# Nanobody variants against lipid A deacylase

The starting design is a nanobody modelled against a face of β-strands on lipid A deacylase from Comamonadaceae, with CDR2 making most of the contact. All structures and binding outcomes here are predictions, with no measured affinities behind them.

Target sequence: MRFTASTPLRAAALAGLLGLLGSSSHAFEDSQRGFYVEGGRAPHGQMGSTNAFTVGMTLPWSPRQPVQEGALTTYWDVFLSDWQAPALDDGRHDYVQIGAIYTWRWRFAHGGSPWYVEGGVGGSVMDHVYRTPDRSFSTAFQFTEVLGVGRSFGDHGEHDLSLRVQHFSNGGIKKPNPGENFVRVRYTYHF

Starting nanobody: QVQLVESGGGLVQPGGSLRLSCAASGRISFFFLLYRMAWFRQAPGQGLEAVATISLFGAFKNYADSVKGRFTISRDNSKNTLYLQMNSLRAEDTAVYYCAASLLFRRSYDYWGQGTLVTVSS

The predicted pose of the binder on its target:
Amino acid sequence: MRFTASTPLRAAALAGLLGLLGSSSHAFEDSQRGFYVEGGRAPHGQMGSTNAFTVGMTLPWSPRQPVQEGALTTYWDVFLSDWQAPALDDGRHDYVQIGAIYTWRWRFAHGGSPWYVEGGVGGSVMDHVYRTPDRSFSTAFQFTEVLGVGRSFGDHGEHDLSLRVQHFSNGGIKKPNPGENFVRVRYTYHF
Amino acid sequence: QVQLVESGGGLVQPGGSLRLSCAASGRISFFFLLYRMAWFRQAPGQGLEAVATISLFGAFKNYADSVKGRFTISRDNSKNTLYLQMNSLRAEDTAVYYCAASLLFRRSYDYWGQGTLVTVSS
């Protein structure tokens, strides 16, 4: 679903003006902030899957000097997520999660490729403790780790699509600590 | 100040349909995407029953067993409005229906509308 207030007209005009330049290695601006939507599914659910829908912002955090000619960049990912999980009583339970992830992005071909890999670590907190028939957390706080592969599109790399795997656990602070793993697809718009 | 206003209730025959609306105003309308929304109902002599819930972005919906397959919750975030489509209505659906909202990280619904009466009678 699109949020249409002011973005579609700017995006269309910019795409038209910059379409003449084509896609180039110099158009990938990993130093620009982004807004993303993300869908995900936890493949380990034996009594049904947990689904997640996430929106977030990517906030570049670059050193003063380029790292590896700009191929390696970093950013903060600040996000708000809904999880819908199975319950013992035929129903499904919803959880709200907020968190932040510090992410390292490595763009291939010395920063010139539309392709990249990235990984990040961070923390999150849920509105209540996650409980399903197959697994239960013991804390609302969870550490998280993510790995992803993605591709930039558009004349300035303003569109971004990635496939991601993401792990949550409390690191053994409290038992039980079964963790949860998601496969996710993310679309990001950089502006 | 009232920030949620329900409409669309009324008298309907069994098997009929109604669509309830809940318009948000004030702070709730300004930050509408940050609110989980729900419909509750209260039949005469009964306690409050959760009828349907919808997540912040509308991606996930939950229904009471008594209404699954007959009712559909939806939200239009561009209009700051929550909806409940009620089909195949039965006499036991007669109740006052309330719109409720819960801000991010709240475990309770803190904001309630005044309610709209639905009567299903032959």
């Amino acid at each position: 679903m699109r949020f249409t207030a002011s973005t579609p007209l700017r995006a269309a005009a910019l795409a038209g003006l910059l379409g003449l330049l084509g896609s180039s290695s110099h158009a990938f601006e990993d130093s620009q902030r982004g807004f993303y939507v993300e869908g995900g599914r936890a493949p380990h659910g034996q009594m049904g899957s947990t689904n997640a829908f996430t929106v977030g912002m990517t906030l570049p955090w670059s050193p003063r000097q380029p790292v590896q000619e700009g191929a390696l960049t970093t950013y903060w990912d600040v996000f708000l997520s809904d999880w819908q999980a199975p319950a013992l009583d035929d129903g499904r339970h919803d959880y709200v999660q907020i968190g932040a992830i510090y992410t390292w992005r490595w763009r291939f071909a010395h920063g010139g490729s539309p392709w990249y890999v990235e990984g990040g670590v961070g923390g999150s907190v849920m509105d209540h403790v996650y409980r399903t028939p197959d697994r239960s957390f013991s804390t609302a706080f969870q550490f998280t780790e993510v790995l992803g592969v993605g591709r930039s599109f558009g004349d300035h790399g303003e569109h971004d699509l990635s496939l991601r795997v993401q792990h949550f656990s409390n690191g053994g602070i409290k038992k039980p600590n079964p963790g949860e793993n998601f496969v996710r697809v993310r679309y990001t718009y950089h502006f | 100040q009232v920030q949620l206003v329900e409409s669309g209730g009324g008298l309907v025959q069994p098997g009929g349909s109604l669509r309830l609306s809940c318009a948000a105003s004030g702070r709730i309308s300004f930050f509408f995407l940050l609110y989980r929304m729900a419909w509750f109902r209260q039949a005469p002599g009964q306690g409050l029953e959760a009828v349907a819930t919808i997540s912040l972005f509308g991606a996930f919906k939950n229904y009471a067993d008594s209404v699954k397959g007959r009712f559909t919750i939806s939200r239009d975030n561009s209009k700051n409005t929550l909806y409940l489509q009620m089909n195949s209505l039965r006499a036991e659906d007669t109740a006052v229906y309330y719109c409720a909202a819960s801000l991010l990280f709240r475990r309770s619904y803190d904001y309630w509308g005044q309610g709209t009466l639905v009567t299903v009678s032959s």

Numbering is sequential along each chain and follows no antibody scheme. Residues are the nanobody's unless marked as the target's.

In CDR2, Leu56, Phe57, Ala59 and Phe60 cover a patch that includes target Phe53, Val55, Leu80 and Val96. Ser55, Asn62 and backbone groups add hydrogen bonds to target Asp82, Gln84 and Asp94. Arg36 in CDR1 forms a salt bridge with target Asp127, while CDR3 lays Leu104, Phe105 and Arg107 across the strands and an adjoining loop. This design is the first baseline, and a variant replaces the baseline only by ranking above it.

## The CDR2 aromatics and the flanking loops

The first variant combines L33W and R107S. Leu33 in CDR1 has no lasting target contact, and Arg107 in CDR3 rests against target His128. The pair is predicted to impair binding and is dropped. The variant cannot be placed reliably on the target, so neither mutation can be singled out.

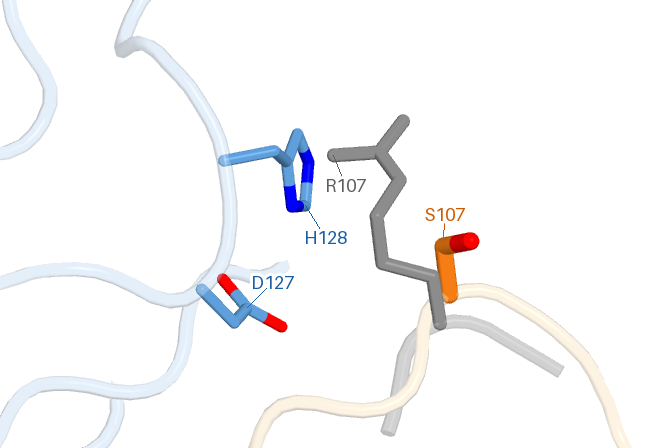
R107S beside target Asp127 and His128, with the old side chain gray, the new one orange and target residues blue. The close-ups each come from a single predicted structure, whose polar contacts are dashed; the text follows the consensus of the predictions, so the two can differ.

F60D and K61R alter neighbours in CDR2. Phe60 spreads over target Asn51, Ala52, Phe53, Asp82 and Gln84, and Lys61 makes a backbone hydrogen bond to that glutamine. Computed binding goes down. No dependable pose emerges, but trading a broad ring for a negative charge near target Asp82 is a plausible cause.

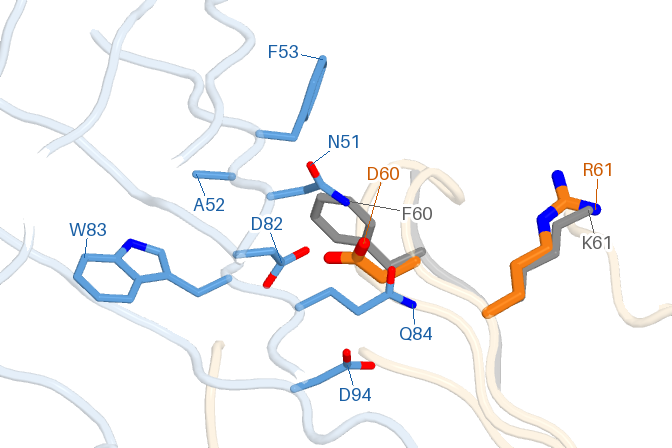
F60D and K61R laid onto the baseline pose, near target Phe53, Asp82 and Gln84.

F57W enlarges the CDR2 ring that sits on target Phe53, Val55 and Leu80. This is expected to reduce affinity. The new contacts are uncertain, though the indole may fit this hydrophobic patch less well than a phenyl ring.

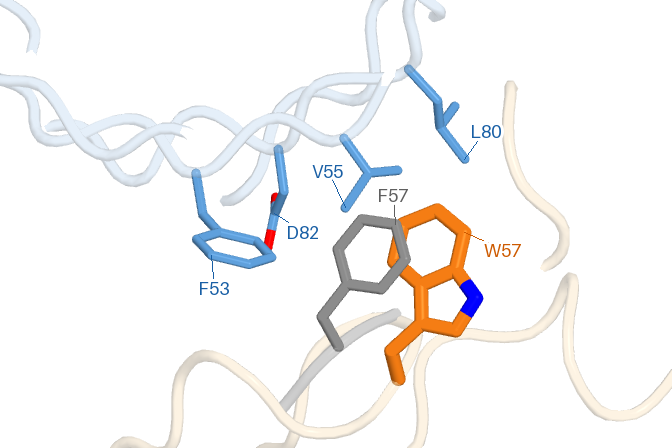
F57W with target Phe53, Val55, Leu80 and Asp82.

Next, F60L replaces the ring lying across target Asn51 to Phe53, and N62R replaces the hydrogen-bond partner of target Asp94. Together they are predicted to be harmful, and the pose is unresolved. Leucine may cover too little surface, or arginine may be too long for the space asparagine occupies.

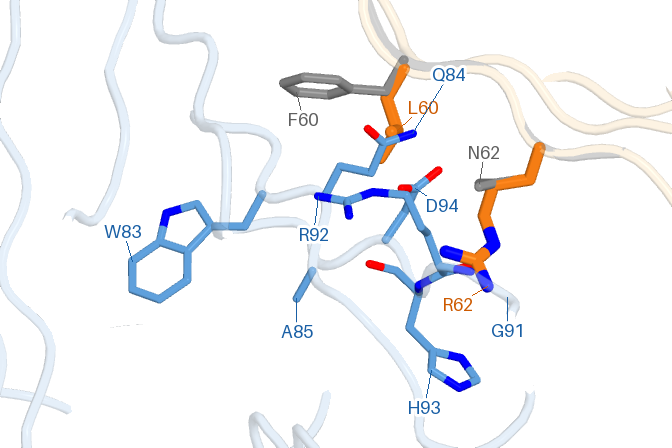
F60L and N62R on the baseline pose, near target Gln84, Arg92 and Asp94.

R107T changes only the CDR3 residue that leans on target His128. Computed binding falls, with no trustworthy placement to explain it. Threonine's β-branch may suit this loop poorly.

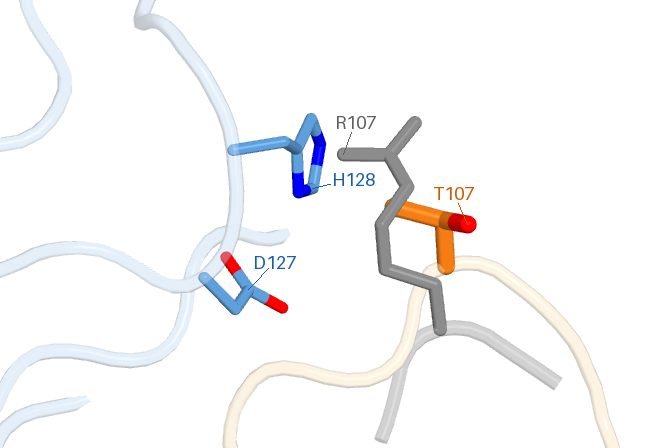
R107T beside target Asp127 and His128.

R36I and S55R change the partners of two target aspartates. Arg36 pairs with target Asp127 and touches target Val96, while Ser55 hydrogen-bonds to target Asp82. The variant is predicted to impair binding, so the starting design remains the baseline. Its geometry is unclear, but isoleucine cannot form the salt bridge, and arginine may crowd the serine's site despite its complementary charge.

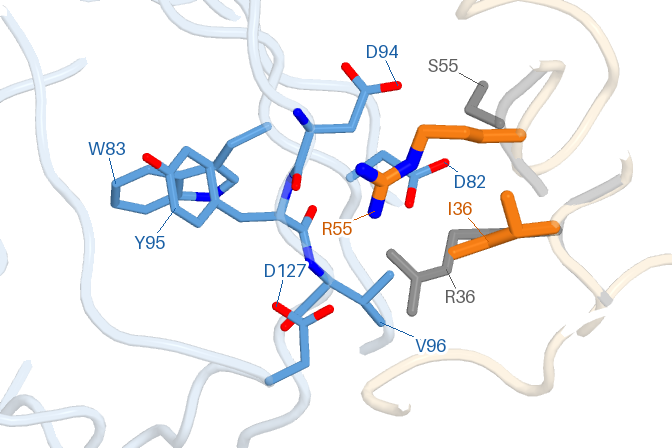
R36I and S55R on the baseline pose, near target Asp82, Val96 and Asp127.

## Around target Leu80, Val96 and His128

L104A shortens a CDR3 side chain that touches target Leu80 and Val96. The mutation is predicted to be helpful and enters the baseline. Ala104 reaches only target Val96, and Phe57 gains contact with target Asp82. Meanwhile Arg36 leaves target Val96, and Lys61 loses its backbone hydrogen bond to target Gln84. Added contact is therefore an unlikely explanation, but the smaller side chain may let the loops settle more comfortably on the strands.

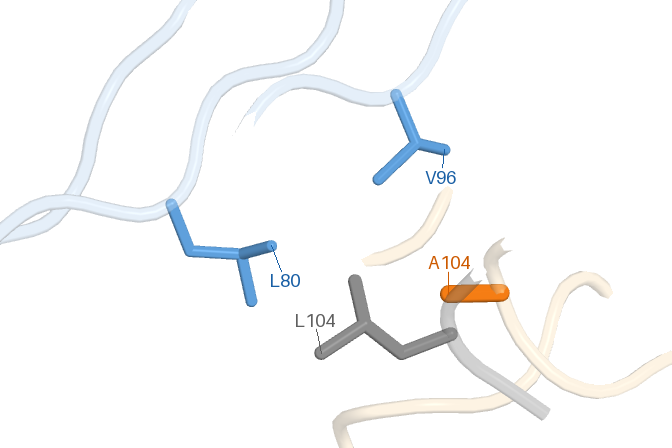
L104A with target Leu80 and Val96.

L33F and K61T follow. Leu33 still has no steady partner, and Lys61 now only grazes target Gln84. Computed binding goes up, and both mutations are carried forward. Phe33 reaches target Leu80, while Thr61 stays at the fringe of target Gln84. The ring may cover hydrophobic surface vacated by Leu104, although the paired change leaves its own contribution unknown.

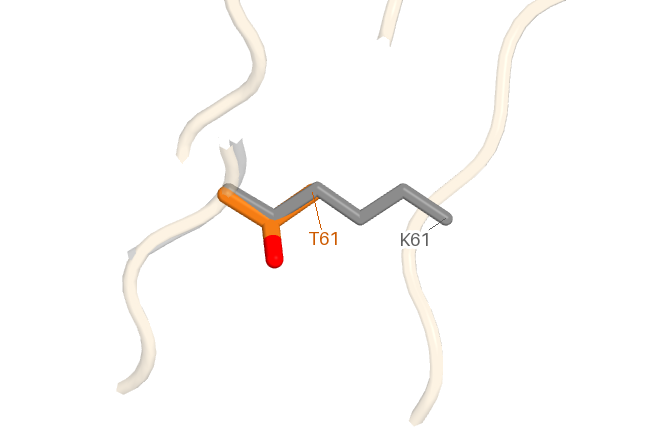
K61T, with no target residue close enough to be drawn.

S102Q and R107N both lie in CDR3. Ser102 makes no consistent target contact, whereas Arg107 at this stage both touches and hydrogen-bonds to target His128. The combination is expected to enhance affinity and becomes the baseline. Neither new side chain engages the target steadily, so the contacts do not explain the gain. The interaction with target His128 appears dispensable in this setting.

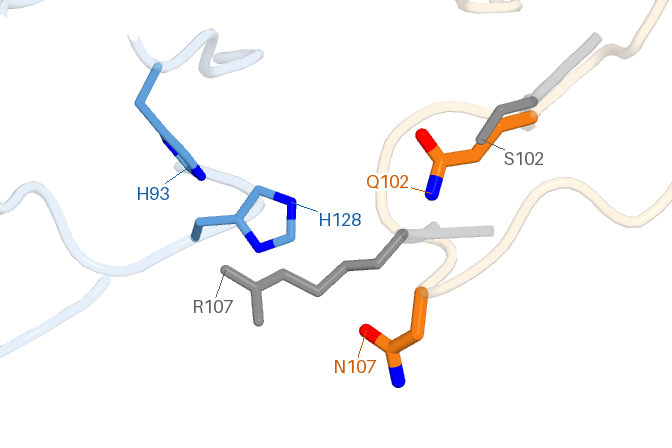
S102Q and R107N with target His93 and His128.

## Target Asp82 and the hydrophobic strand surface

S55G and F57V trim two CDR2 side chains. Ser55 hydrogen-bonds to target Asp82, and Phe57 covers target Phe53, Val55 and Leu80 while making a backbone hydrogen bond to the same aspartate. Computed binding drops sharply, and no convincing pose remains. Glycine has no hydroxyl to offer and valine has less reach than phenylalanine, so either could be responsible.

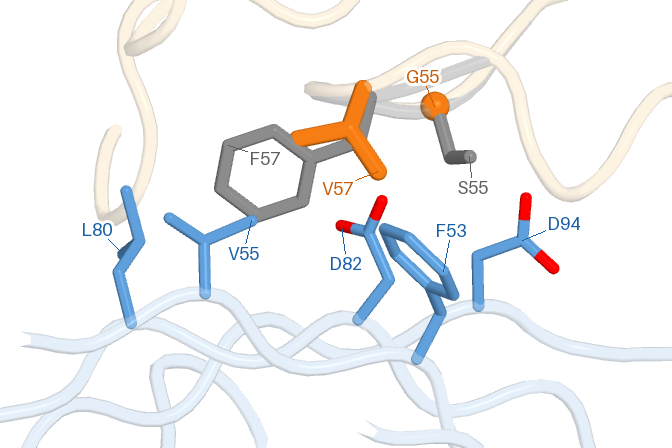
S55G and F57V on the baseline pose, near target Phe53, Val55, Leu80 and Asp82.

F33W and S55R add bulk where Phe33 meets target Leu80 and Ser55 meets target Asp82. This variant is predicted to be very harmful. With its placement in doubt, crowding is only an inference, though tryptophan at 33 and arginine at 55 each also appear in an earlier unfavorable pair.

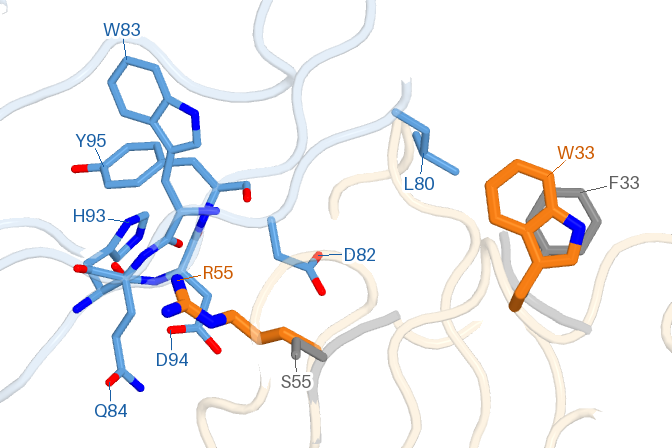
F33W and S55R on the baseline pose, near target Leu80, Asp82 and Asp94.

A104P puts proline in place of the CDR3 alanine that touches target Val96. It is expected to reduce affinity greatly. Pro104 still touches that valine, so the contacts alone give no reason. Proline restricts the backbone and removes its amide hydrogen, which may disturb the shape of the loop.

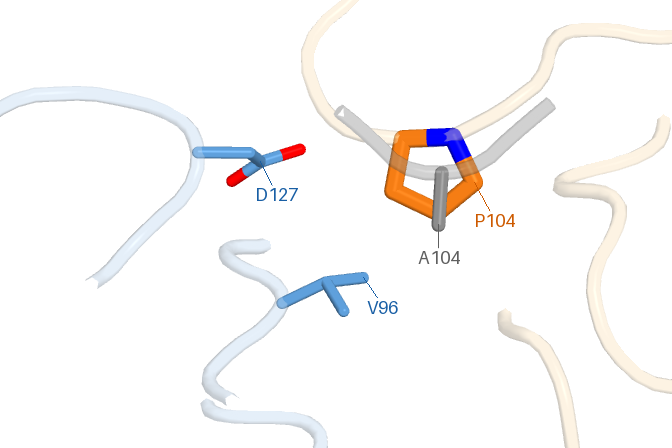
A104P near target Val96 and Asp127, with the baseline nanobody laid onto the variant's pose.

F57W is now made in the current baseline, where Phe57 still lies on target Phe53, Val55 and Leu80. Here it is predicted to impair binding severely. Trp57 keeps those partners but lacks the backbone hydrogen bond to target Asp82. Ser55 and Leu56 no longer fit closely against that aspartate, and Phe33 loses target Leu80, while Arg36 gains a salt bridge with target Asp94. The larger ring seems to shift its neighbours, at a cost the new charge pair does not repay.

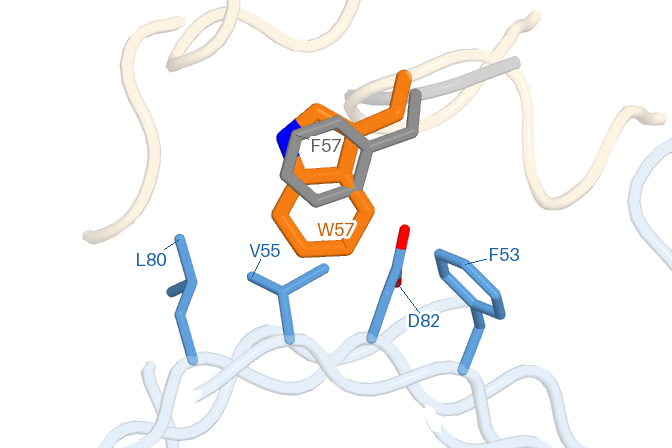
F57W near target Phe53, Val55, Leu80 and Asp82, with the baseline nanobody laid onto the variant's pose.

F57K and F60H replace both CDR2 phenylalanines. They share target Phe53, with Phe57 extending to target Val55 and Leu80, and Phe60 to target Asn51, Ala52 and Asp82 through Gln84. Computed binding goes down steeply. No clear binding mode emerges, and a charged lysine and a more polar ring are probably poor covers for this surface.

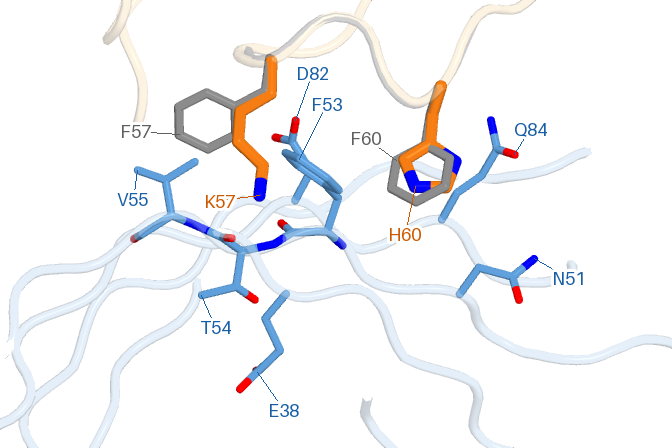
F57K and F60H on the baseline pose, near target Asn51, Phe53, Val55 and Asp82.

S55K and F105Y span both main loops. Ser55 partners target Asp82, and Phe105 nestles against target Val96, Ile98, Val125, Met126 and Asp127. The pair is expected to reduce affinity substantially, and its contacts cannot be assigned. Lysine may be too long, or the tyrosine hydroxyl may be costly to bury, but no variant separates the two.

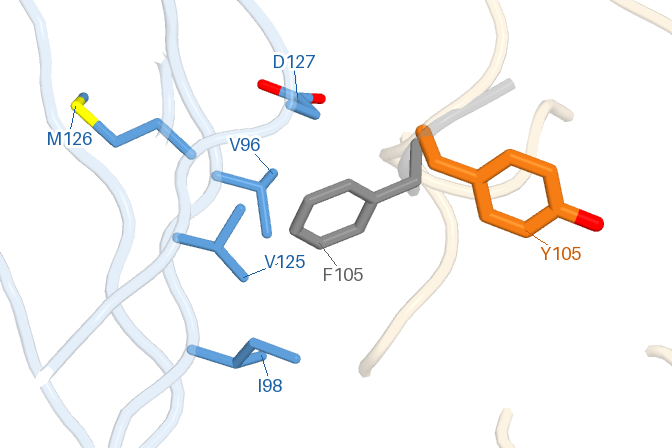
F105Y on the baseline pose, among target Val96, Ile98, Val125, Met126 and Asp127.

F57M and F60L put nonaromatic, hydrophobic side chains in place of the two rings that meet target Phe53. They are predicted to be strongly harmful, leaving the baseline unchanged. The pose is uncertain, but the result suggests that hydrophobicity alone is insufficient and that at least one position benefits from a flat ring.

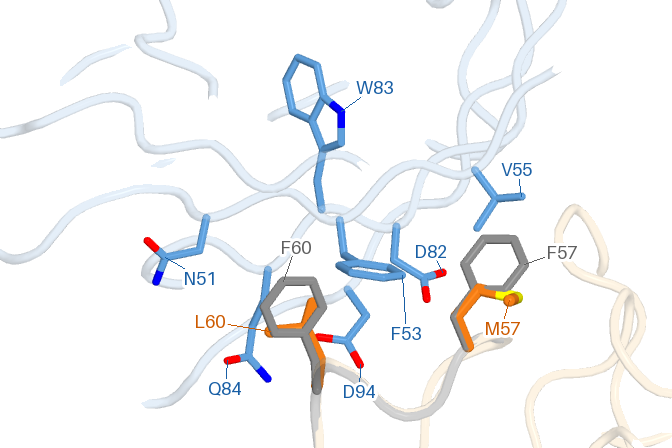
F57M and F60L on the baseline pose, near target Phe53, Val55, Asp82 and Gln84.

## The whole interface

The best design carries L33F, K61T, S102Q, L104A and R107N. Its computed binding is far better than the start's, and its interface is modelled with confidence.

Final nanobody: QVQLVESGGGLVQPGGSLRLSCAASGRISFFFFLYRMAWFRQAPGQGLEAVATISLFGAFTNYADSVKGRFTISRDNSKNTLYLQMNSLRAEDTAVYYCAAQLAFRNSYDYWGQGTLVTVSS

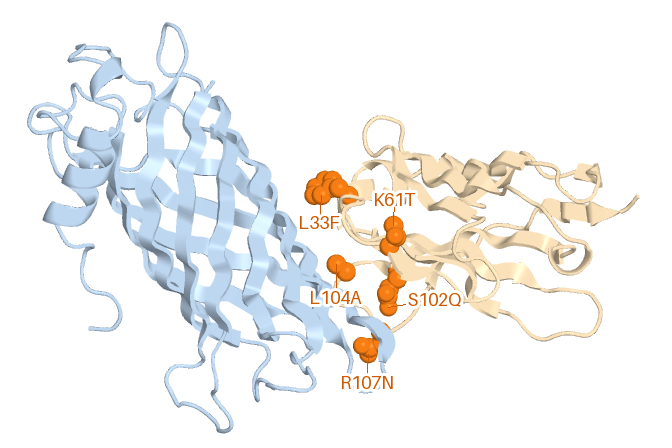
The final complex, with the target pale blue, the nanobody pale orange and side chains that differ from the start as orange spheres.

The predictions favor a binder that covers the target's hydrophobic strand surface while satisfying the aspartates along it. CDR2 carries most of this interface, with phenylalanine at 57 and 60 around target Phe53 and Leu56 against target Leu80 and Val96. Compact polar side chains, Ser55 and Asn62, hydrogen-bond to target Asp82 and Asp94. Backbone hydrogen bonds link positions 56 and 57 to target Asp82 and, in the final model, position 61 to target Gln84.

Around that core, the favored design has Phe33 on target Leu80, Arg36 paired with target Asp127, a small alanine at 104, and Phe105 against target Ile98 and Val125. Positions 102 and 107 need no steady target contact.

Single mutations argue against tryptophan at 57, proline or leucine at 104, and threonine at 107. Paired mutations give less specific evidence, but the predictions disfavor variants that put glycine or a long basic side chain at 55, place tryptophan at 33, or give up Arg36, Asn62 or the phenylalanines at 57, 60 and 105.